Q: A tryptophan in a loop sits at the heart of this site on a YdhG-like domain-containing protein from Gammaproteobacteria. The binder is a nanobody.

The target: MTSKKFNSVEDYLSSLDSKQGNTLRDVIDVILKNFPDLDCKLSWNVPQICRGSDYVFGVSALKNHLALAPWSAKVVEDFKARLESEGYIVKKNLFQIPNDWKIDEKLLTDLVTARIAELD

The starting binder: EVQLVESGGGLVQPGGSLRLSCAASGFDIDLYPISWVRQAPGKGLEWVATILVLIGYIDYVDSVKGRFTISRDNAKKSLYLQMNSLRAEDTAVYYCARLSLGTREIEYRGQGTLVTVSS

The two are predicted to dock like this:
């Protein structure tokens, strides 16, 4: 049950512990730098990176970790072996990163590229 | 094919409880917003609650907050609406609906399950 509604991506990020907020800000920044046609907005009460009305990549904070979701069970499945070999916990539709994750720009780029390929 | 099937409706006294179920097939229920909506006799549709499992999003209409709880059972691939402290004004046909992520409009819904709250 969501107890607080946020008004913007910055409102959401500022509500988080500083490590979580800084890490998610860095994830968003890397993706937007590498894919300048995408925008980040608050949708469904968490940050969503979109191409127009198409959802590309979502981020959220949980109690002890962060969640990264490329909006595709197929993309997650295609990357599962790579993600598990690098030590990530992989769920059906997302994978988890630590609160102070060292940004893996190539991984983020590869995931977003794969998701965009589904949309094209 | 996308299908949504509601169940669990019935007759209950004011103050009572019911649990509605929504069985979904033909799509990944975790990737779409799923709403409970209801239609009282002779009235239009009213939004009740929404869940988007992927990101842990849950929200309710004010009139049911604290009384209704939407949830998902991972083992059964089903969504539930636990309705407590029922009132006569909760009498309606309840539908489970899949919404569009972008437009938030109903794309699919089931046939509904009737809840009657009466003395």
């Amino acid at each position: 049950m969501t107890s607080k509604k946020f008004n913007s991506v910055e409102d959401y990020l500022s509500s988080l512990d500083s490590k979580q907020g800084n890490t998610l800000r860095d994830v968003i920044d890397v993706i937007l730098k590498n894919f300048p046609d995408l925008d980040c907005k608050l949708s469904w009460n968490v940050p969503q990176i979109c191409r127009g009305s198409d959802y590309v990549f979502g981020v959220s904070a949980l109690k002890n970790h962060l969640a990264l979701a490329p909006w595709s069970a197929k993309v997650v499945e295609d990357f599962k072996a790579r993600l598990e070999s690098e030590g990530y916990i992989v769920k059906k539709n997302l994978f988890q990163i630590p609160n102070d994750w060292k940004i893996d720009e190539k991984l983020l780029t590869d995931l977003v590229t794969a998701r965009i390929a589904e949309l094209d | 094919e996308v299908q949504l099937v509601e169940s669990g409706g019935g007759l209950v006294q004011p103050g009572g409880s019911l649990r509605l179920s929504c069985a979904a097939s033909g799509f990944d229920i975790d990737l779409y917003p799923i709403s409970w909506v209801r239609q009282a006799p002779g009235k239009g549709l009213e939004w009740v609650a929404t869940i988007l499992v992927l990101i842990g999003y849950i929200d309710y209409v004010d009139s049911v907050k604290g009384r209704f709880t939407i949830s998902r059972d991972n083992a059964k691939k089903s969504l539930y609406l636990q309705m407590n402290s029922l009132r006569a004004e909760d009498t309606a046909v309840y539908y489970c609906a899949r919404l569009s992520l972008g437009t938030r409009e109903i794309e699919y819904r089931g046939q509904g399950t009737l809840v009657t709250v009466s003395s």

How do they meet?

A: Every structure and binding outcome here comes from computation, not experiment. Numbering is sequential along each chain, with no antibody scheme. That tryptophan is target W44, and all three binder CDRs reach it, through residues including P33, T50, L52 and L101. Nearby, target W71 meets binder L52, L54 and L101. Binder D28 and D59 form salt bridges with target K92 and K5, respectively. Each swap is judged against the working design, meaning the best so far.

Q: What's the binding verdict on T50→Y?

A: Unfavorable: weaker predicted binding. Binder T50, in CDR2, rests against target W44. With tyrosine, the binder cannot be placed reliably, so there are no new contacts to read. The ring may be too large for the space threonine occupies.

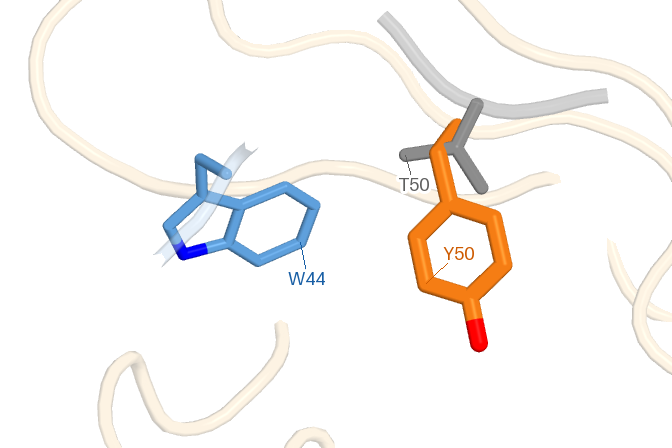
T50→Y beside target W44, with the old side chain gray, the new one orange and the target blue. Dashes in these pictures mark polar contacts in a single prediction; the text follows the consensus of the predictions, so the two can differ.

Q: What would you anticipate from D59→P?

A: A steep predicted decline. The CDR2 aspartate pairs with target K5, while the proline design has no dependable docking arrangement. Proline removes the charge and constrains the backbone, and either could be responsible.

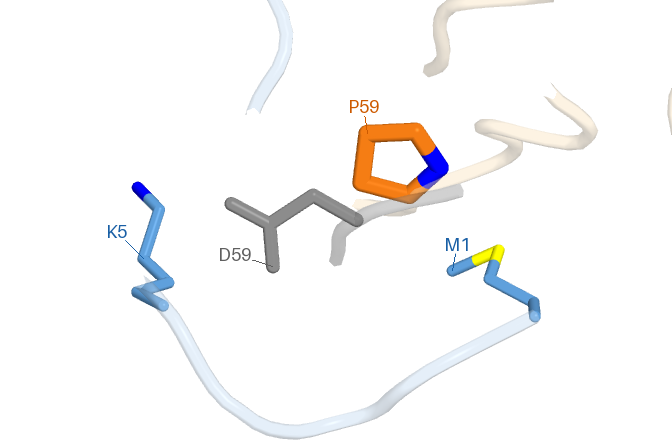
D59→P, shown with target M1 and K5.

Q: Would you keep L101→M or drop it?

A: Either way; predicted binding hardly shifts, so leucine stays. Both side chains at this CDR3 position lie against target W44, Y55 and W71. The backbone hydrogen bond moves from target Y55 to W44, and binder L52 loses touch with target W71. One flexible hydrophobic residue seems to stand in for another.

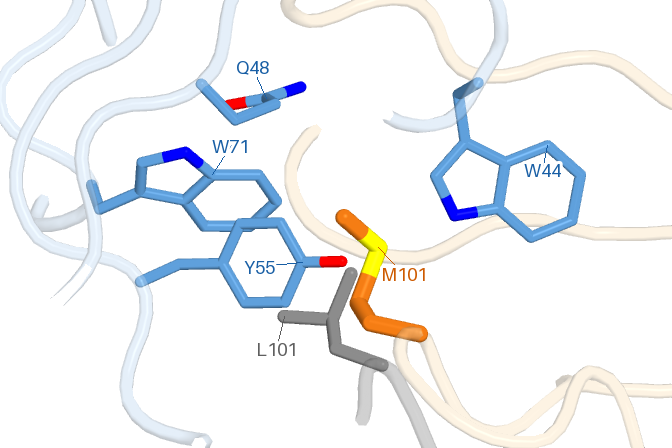
L101→M among target W44, Q48, Y55 and W71.

Q: True or false: L101→A changes binding very little.

A: True, in the prediction, and leucine again stays. Alanine still touches target Y55 and W71, and its backbone hydrogen-bonds to W44, although it gives up packing against that tryptophan. Binder D30 also gains a salt bridge to target K92. Either bulk matters little at 101, or the new bridge offsets its loss.

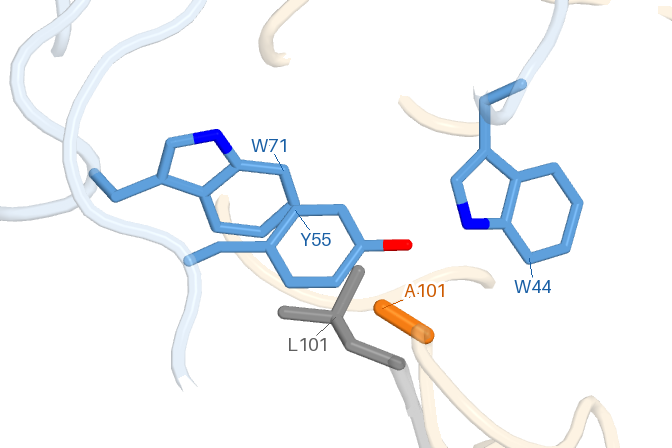
L101→A with target W44, Y55 and W71.

Q: What happens to binding with L54→I?

A: It is predicted to rise, and this becomes the working design. In CDR2, isoleucine meets the same target residues as leucine: A69, W71 and N93. The gains are in CDR1, where binder D30 pairs with target K92 and binder L31 reaches target W71. Isoleucine branches closer to the backbone, which may seat the neighboring loops better.

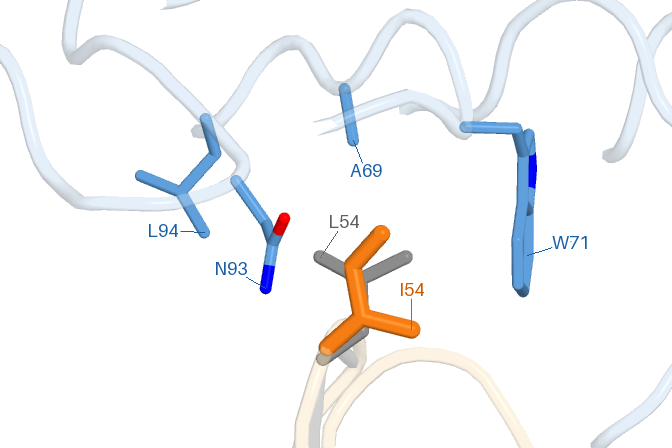
L54→I near target A69, W71, N93 and L94.

Q: What's the verdict on L31→T?

A: Unfavorable: modelled binding weakens. The CDR1 leucine leans on target W71 and N93, which the shorter threonine only grazes. Binder D30 gains a hydrogen bond to target N93, but binder I54 loses contact with target A69. In this design, the lost packing apparently outweighs the polar gain.

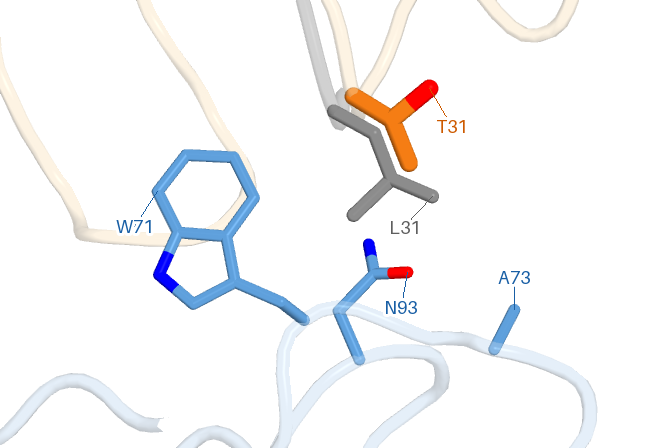
L31→T alongside target W71, A73 and N93.

Q: What outcome would you expect from D28→T?

A: A predicted decline. The CDR1 aspartate forms a salt bridge with target K92, whereas neutral threonine scarcely reaches the lysine. That suggests the charge is useful even with binder D30 close by.

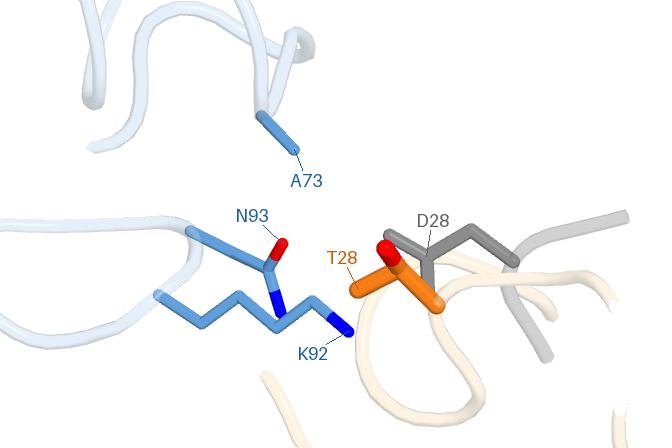
D28→T with target A73, K92 and N93.

Q: Would you keep a design combining P33→F and L101→V?

A: Drop it; predicted binding suffers badly. Binder P33 in CDR1 sits against target W44, and binder L101 touches W44, Y55 and W71. The double swap yields no trustworthy placement. Since 101 tolerates methionine and alanine, crowding by phenylalanine is the likelier cause, but neither swap is tested alone.

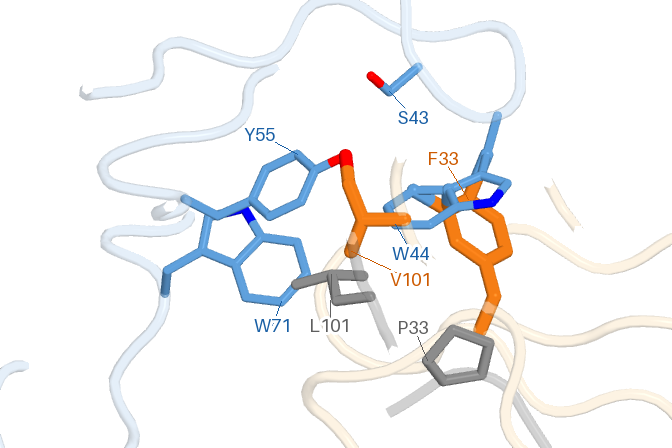
P33→F and L101→V with target S43, W44, Y55 and W71.

Q: True or false: against the working design, G56→L makes little difference.

A: True; computed binding is about level, and glycine stays. This CDR2 glycine has no consistent target partner. Leucine reaches target L62, while binder L31 loses its contact with target N93. An added hydrophobic contact need not bring a net gain.

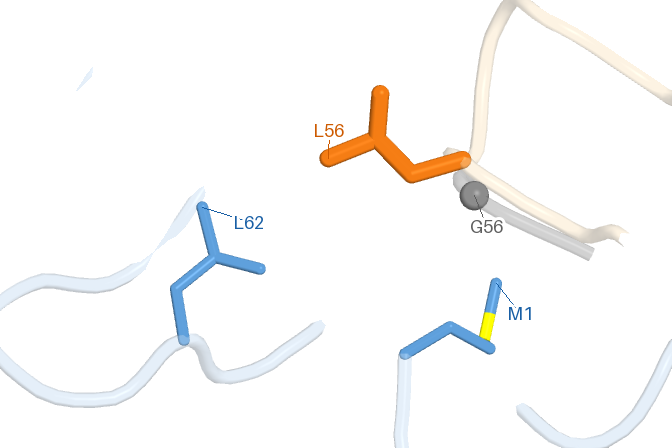
G56→L beside target M1 and L62.

Q: What happens with L52→M?

A: Binding is expected to fall. The CDR2 leucine spans target W44 and W71. Methionine keeps only W44, and binder L101 stops packing against that same residue. Leucine's forked end may fit between the rings in a way an unbranched chain cannot.

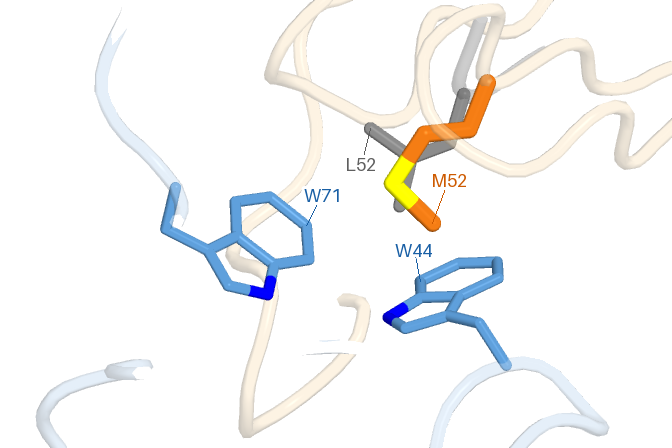
L52→M with target W44 and W71.

Q: What's the verdict on I55→S together with S100→N?

A: Favorable: stronger predicted binding, and both enter the working design. Binder I55 in CDR2 lies against target W44 and V46; serine trades that packing for a hydrogen bond to the W44 backbone. Binder position 100, in CDR3, makes no lasting target contact before or after. A small hydroxyl group satisfying the target's backbone is a plausible explanation, but the credit cannot be divided between the swaps.

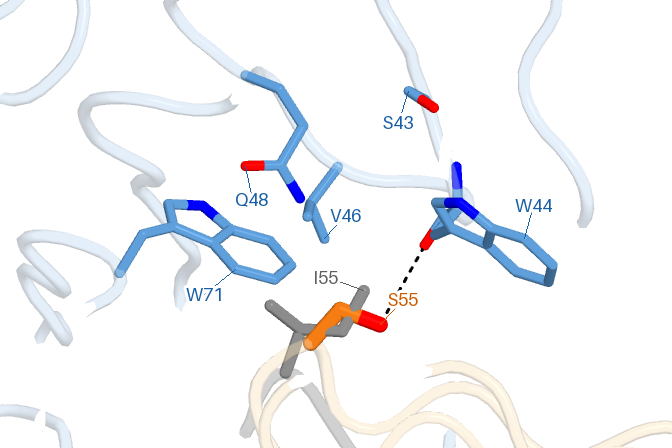
I55→S among target S43, W44, V46, Q48 and W71.

Q: What would you anticipate from G56→D?

A: A decline in predicted binding. Neither glycine nor aspartate holds a steady contact with the target, so the contacts don't explain it. Leucine is tolerated here in the earlier working design, which argues against a strict need for glycine.

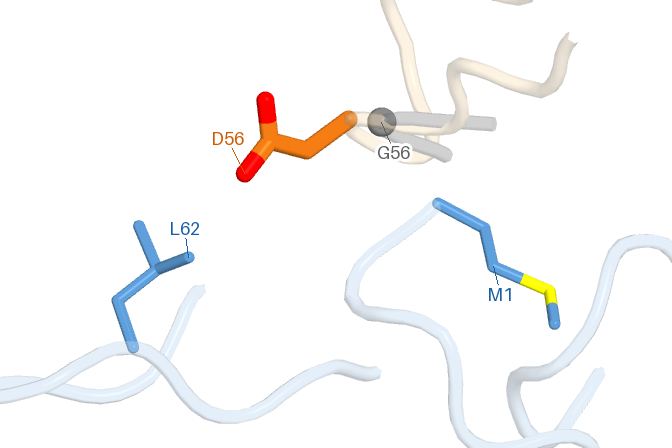
G56→D, shown with target M1 and L62.

Q: Would you keep or drop I54→L, which restores the starting residue?

A: Drop it; modelled binding suffers greatly. Leucine still meets target A69, W71 and N93, but the salt bridge from binder D30 to target K92 disappears. This mirrors the forward swap and supports the idea that shape at 54 influences how CDR1 sits.

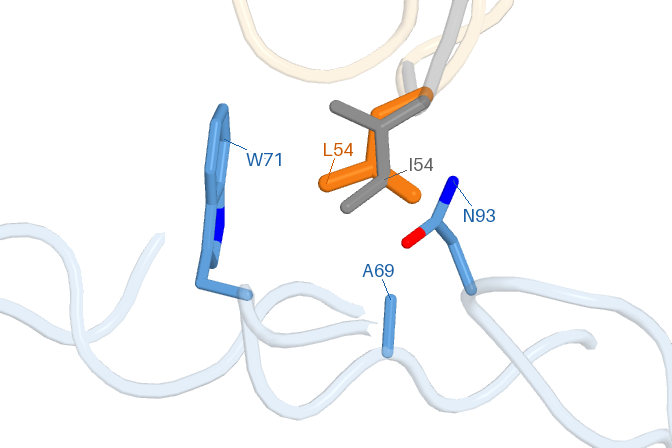
I54→L near target A69, W71 and N93.

Q: True or false: D28→Y plus D30→Y leaves binding much the same.

A: False; predicted binding deteriorates sharply. Both CDR1 aspartates pair with target K92, and with tyrosines the complex has no reliable arrangement. Losing the negative charges probably hurts, though the added bulk could contribute, and the two swaps cannot be separated.

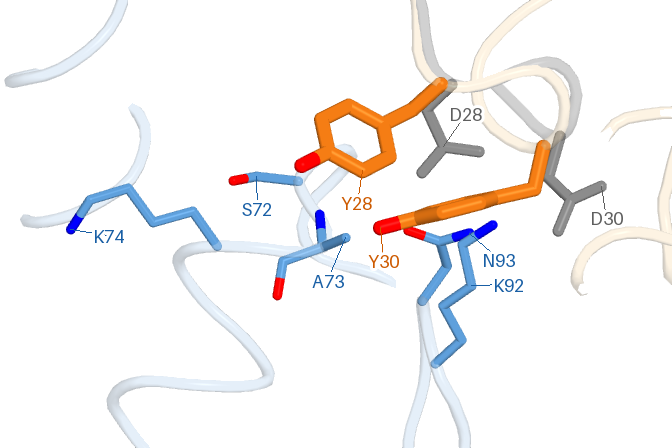
D28→Y and D30→Y laid onto the earlier design's pose, with target S72, A73, K74, K92 and N93.

Q: What happens to binding with G102→N?

A: It goes up in the prediction, and the working design takes the swap. The CDR3 glycine has no regular partner, while asparagine nestles against target S53 and hydrogen-bonds to its backbone. A short amide seems well suited to adding a polar foothold on this loop.

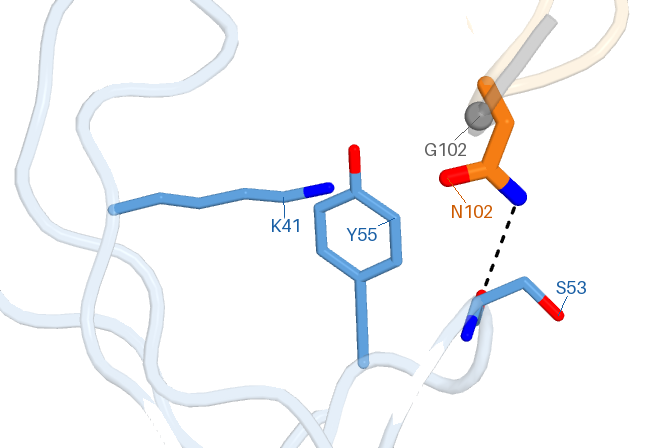
G102→N with target K41, S53 and Y55.

Q: What's the verdict on D28→H with I54→W?

A: Unfavorable: much weaker predicted binding. Histidine touches target K92 but gives up the aspartate's salt bridge to it and hydrogen bond to target N93. Tryptophan keeps target A69 and W71, leaves N93, and spreads to V46, Q48, G58 and V59. Binder S55 gains contact with target V46, while binder L52 loses target W71. The wider footprint apparently fails to replace those specific interactions, though either swap could drive the loss.

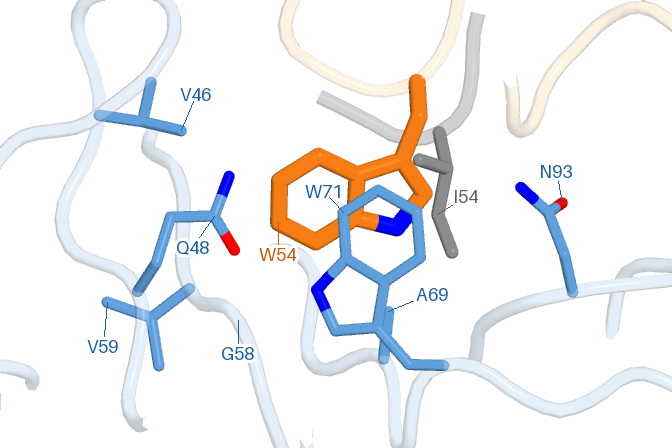
I54→W among target V46, Q48, G58, V59, A69, W71 and N93.

Q: What would you expect from L31→T in the present working design?

A: Essentially no predicted change, so leucine stays. Here leucine touches target N93, and threonine touches target W71 instead. The same swap is costly earlier, when binder I54 also loses target A69, a loss not seen here. Its effect seems to depend on the surrounding sequence.

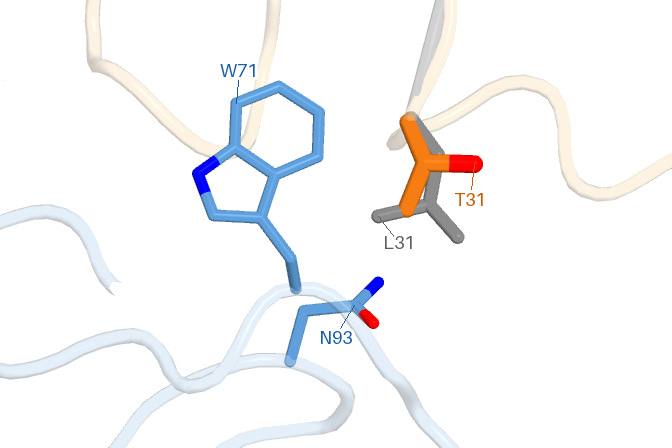
L31→T beside target W71 and N93.

Q: Would you keep L52→I or drop it?

A: Drop it; computed binding falls a long way. Like methionine, isoleucine holds target W44 but loses W71. Position 52 appears to need leucine's particular shape to reach both, even though the same exchange helps at 54.

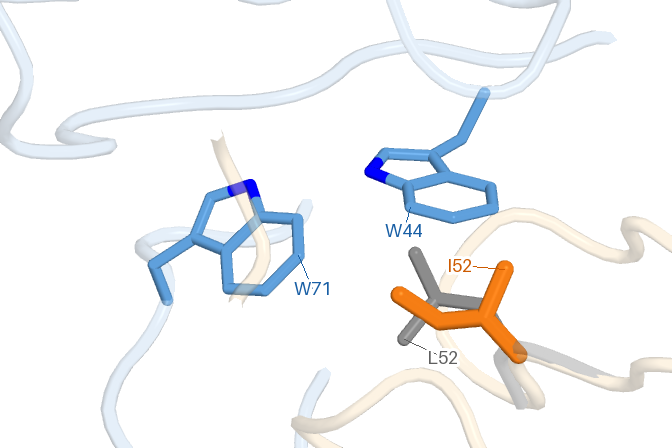
L52→I with target W44 and W71.

Q: Which design ranks best overall?

A: The one carrying L54→I, I55→S, S100→N and G102→N. Its predicted binding is far better than the start's, and its interface is modelled with confidence.

Its sequence: EVQLVESGGGLVQPGGSLRLSCAASGFDIDLYPISWVRQAPGKGLEWVATILVISGYIDYVDSVKGRFTISRDNAKKSLYLQMNSLRAEDTAVYYCARLNLNTREIEYRGQGTLVTVSS

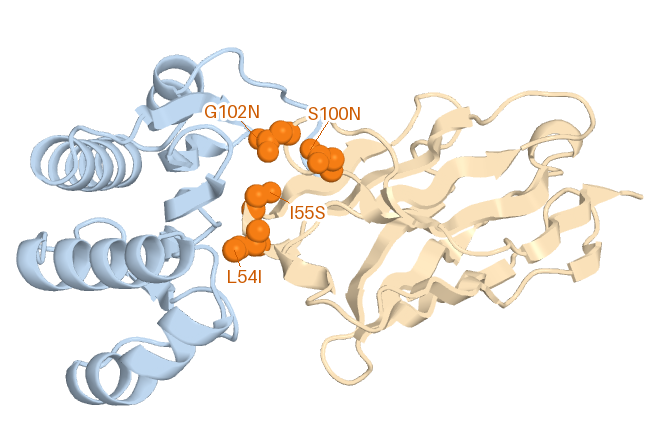
The whole final complex, with the target pale blue, the binder pale orange and side chains that differ from the start as orange spheres.

Q: So what does this target want from a binder?

A: The predictions favor a close fit around target W44 and W71. That means leucine at binder 52 to span both rings, and isoleucine at 54 against target A69, W71 and N93. Compact binder P33 and T50 border W44, alongside Y57 and R104. Binder 101 is more forgiving, accepting leucine, methionine or alanine, while the need for leucine at 31 depends on context.

Around that core, they favor acidic residues facing the lysines: binder D28 and D30 for target K92, and binder D59 for target K5. They also favor short polar side chains that reach the target's backbone, namely binder N102 at target S53 and possibly binder S55 at target W44, whose benefit is seen only together with N100.

They disfavor removing those acidic anchors, putting aspartate at binder 56, or treating similar hydrophobic residues as interchangeable at 52 and 54. Every design that adds an aromatic ring also ranks lower, though most contain a second swap. At this site, the predictions reward matching shape and charge over extra bulk.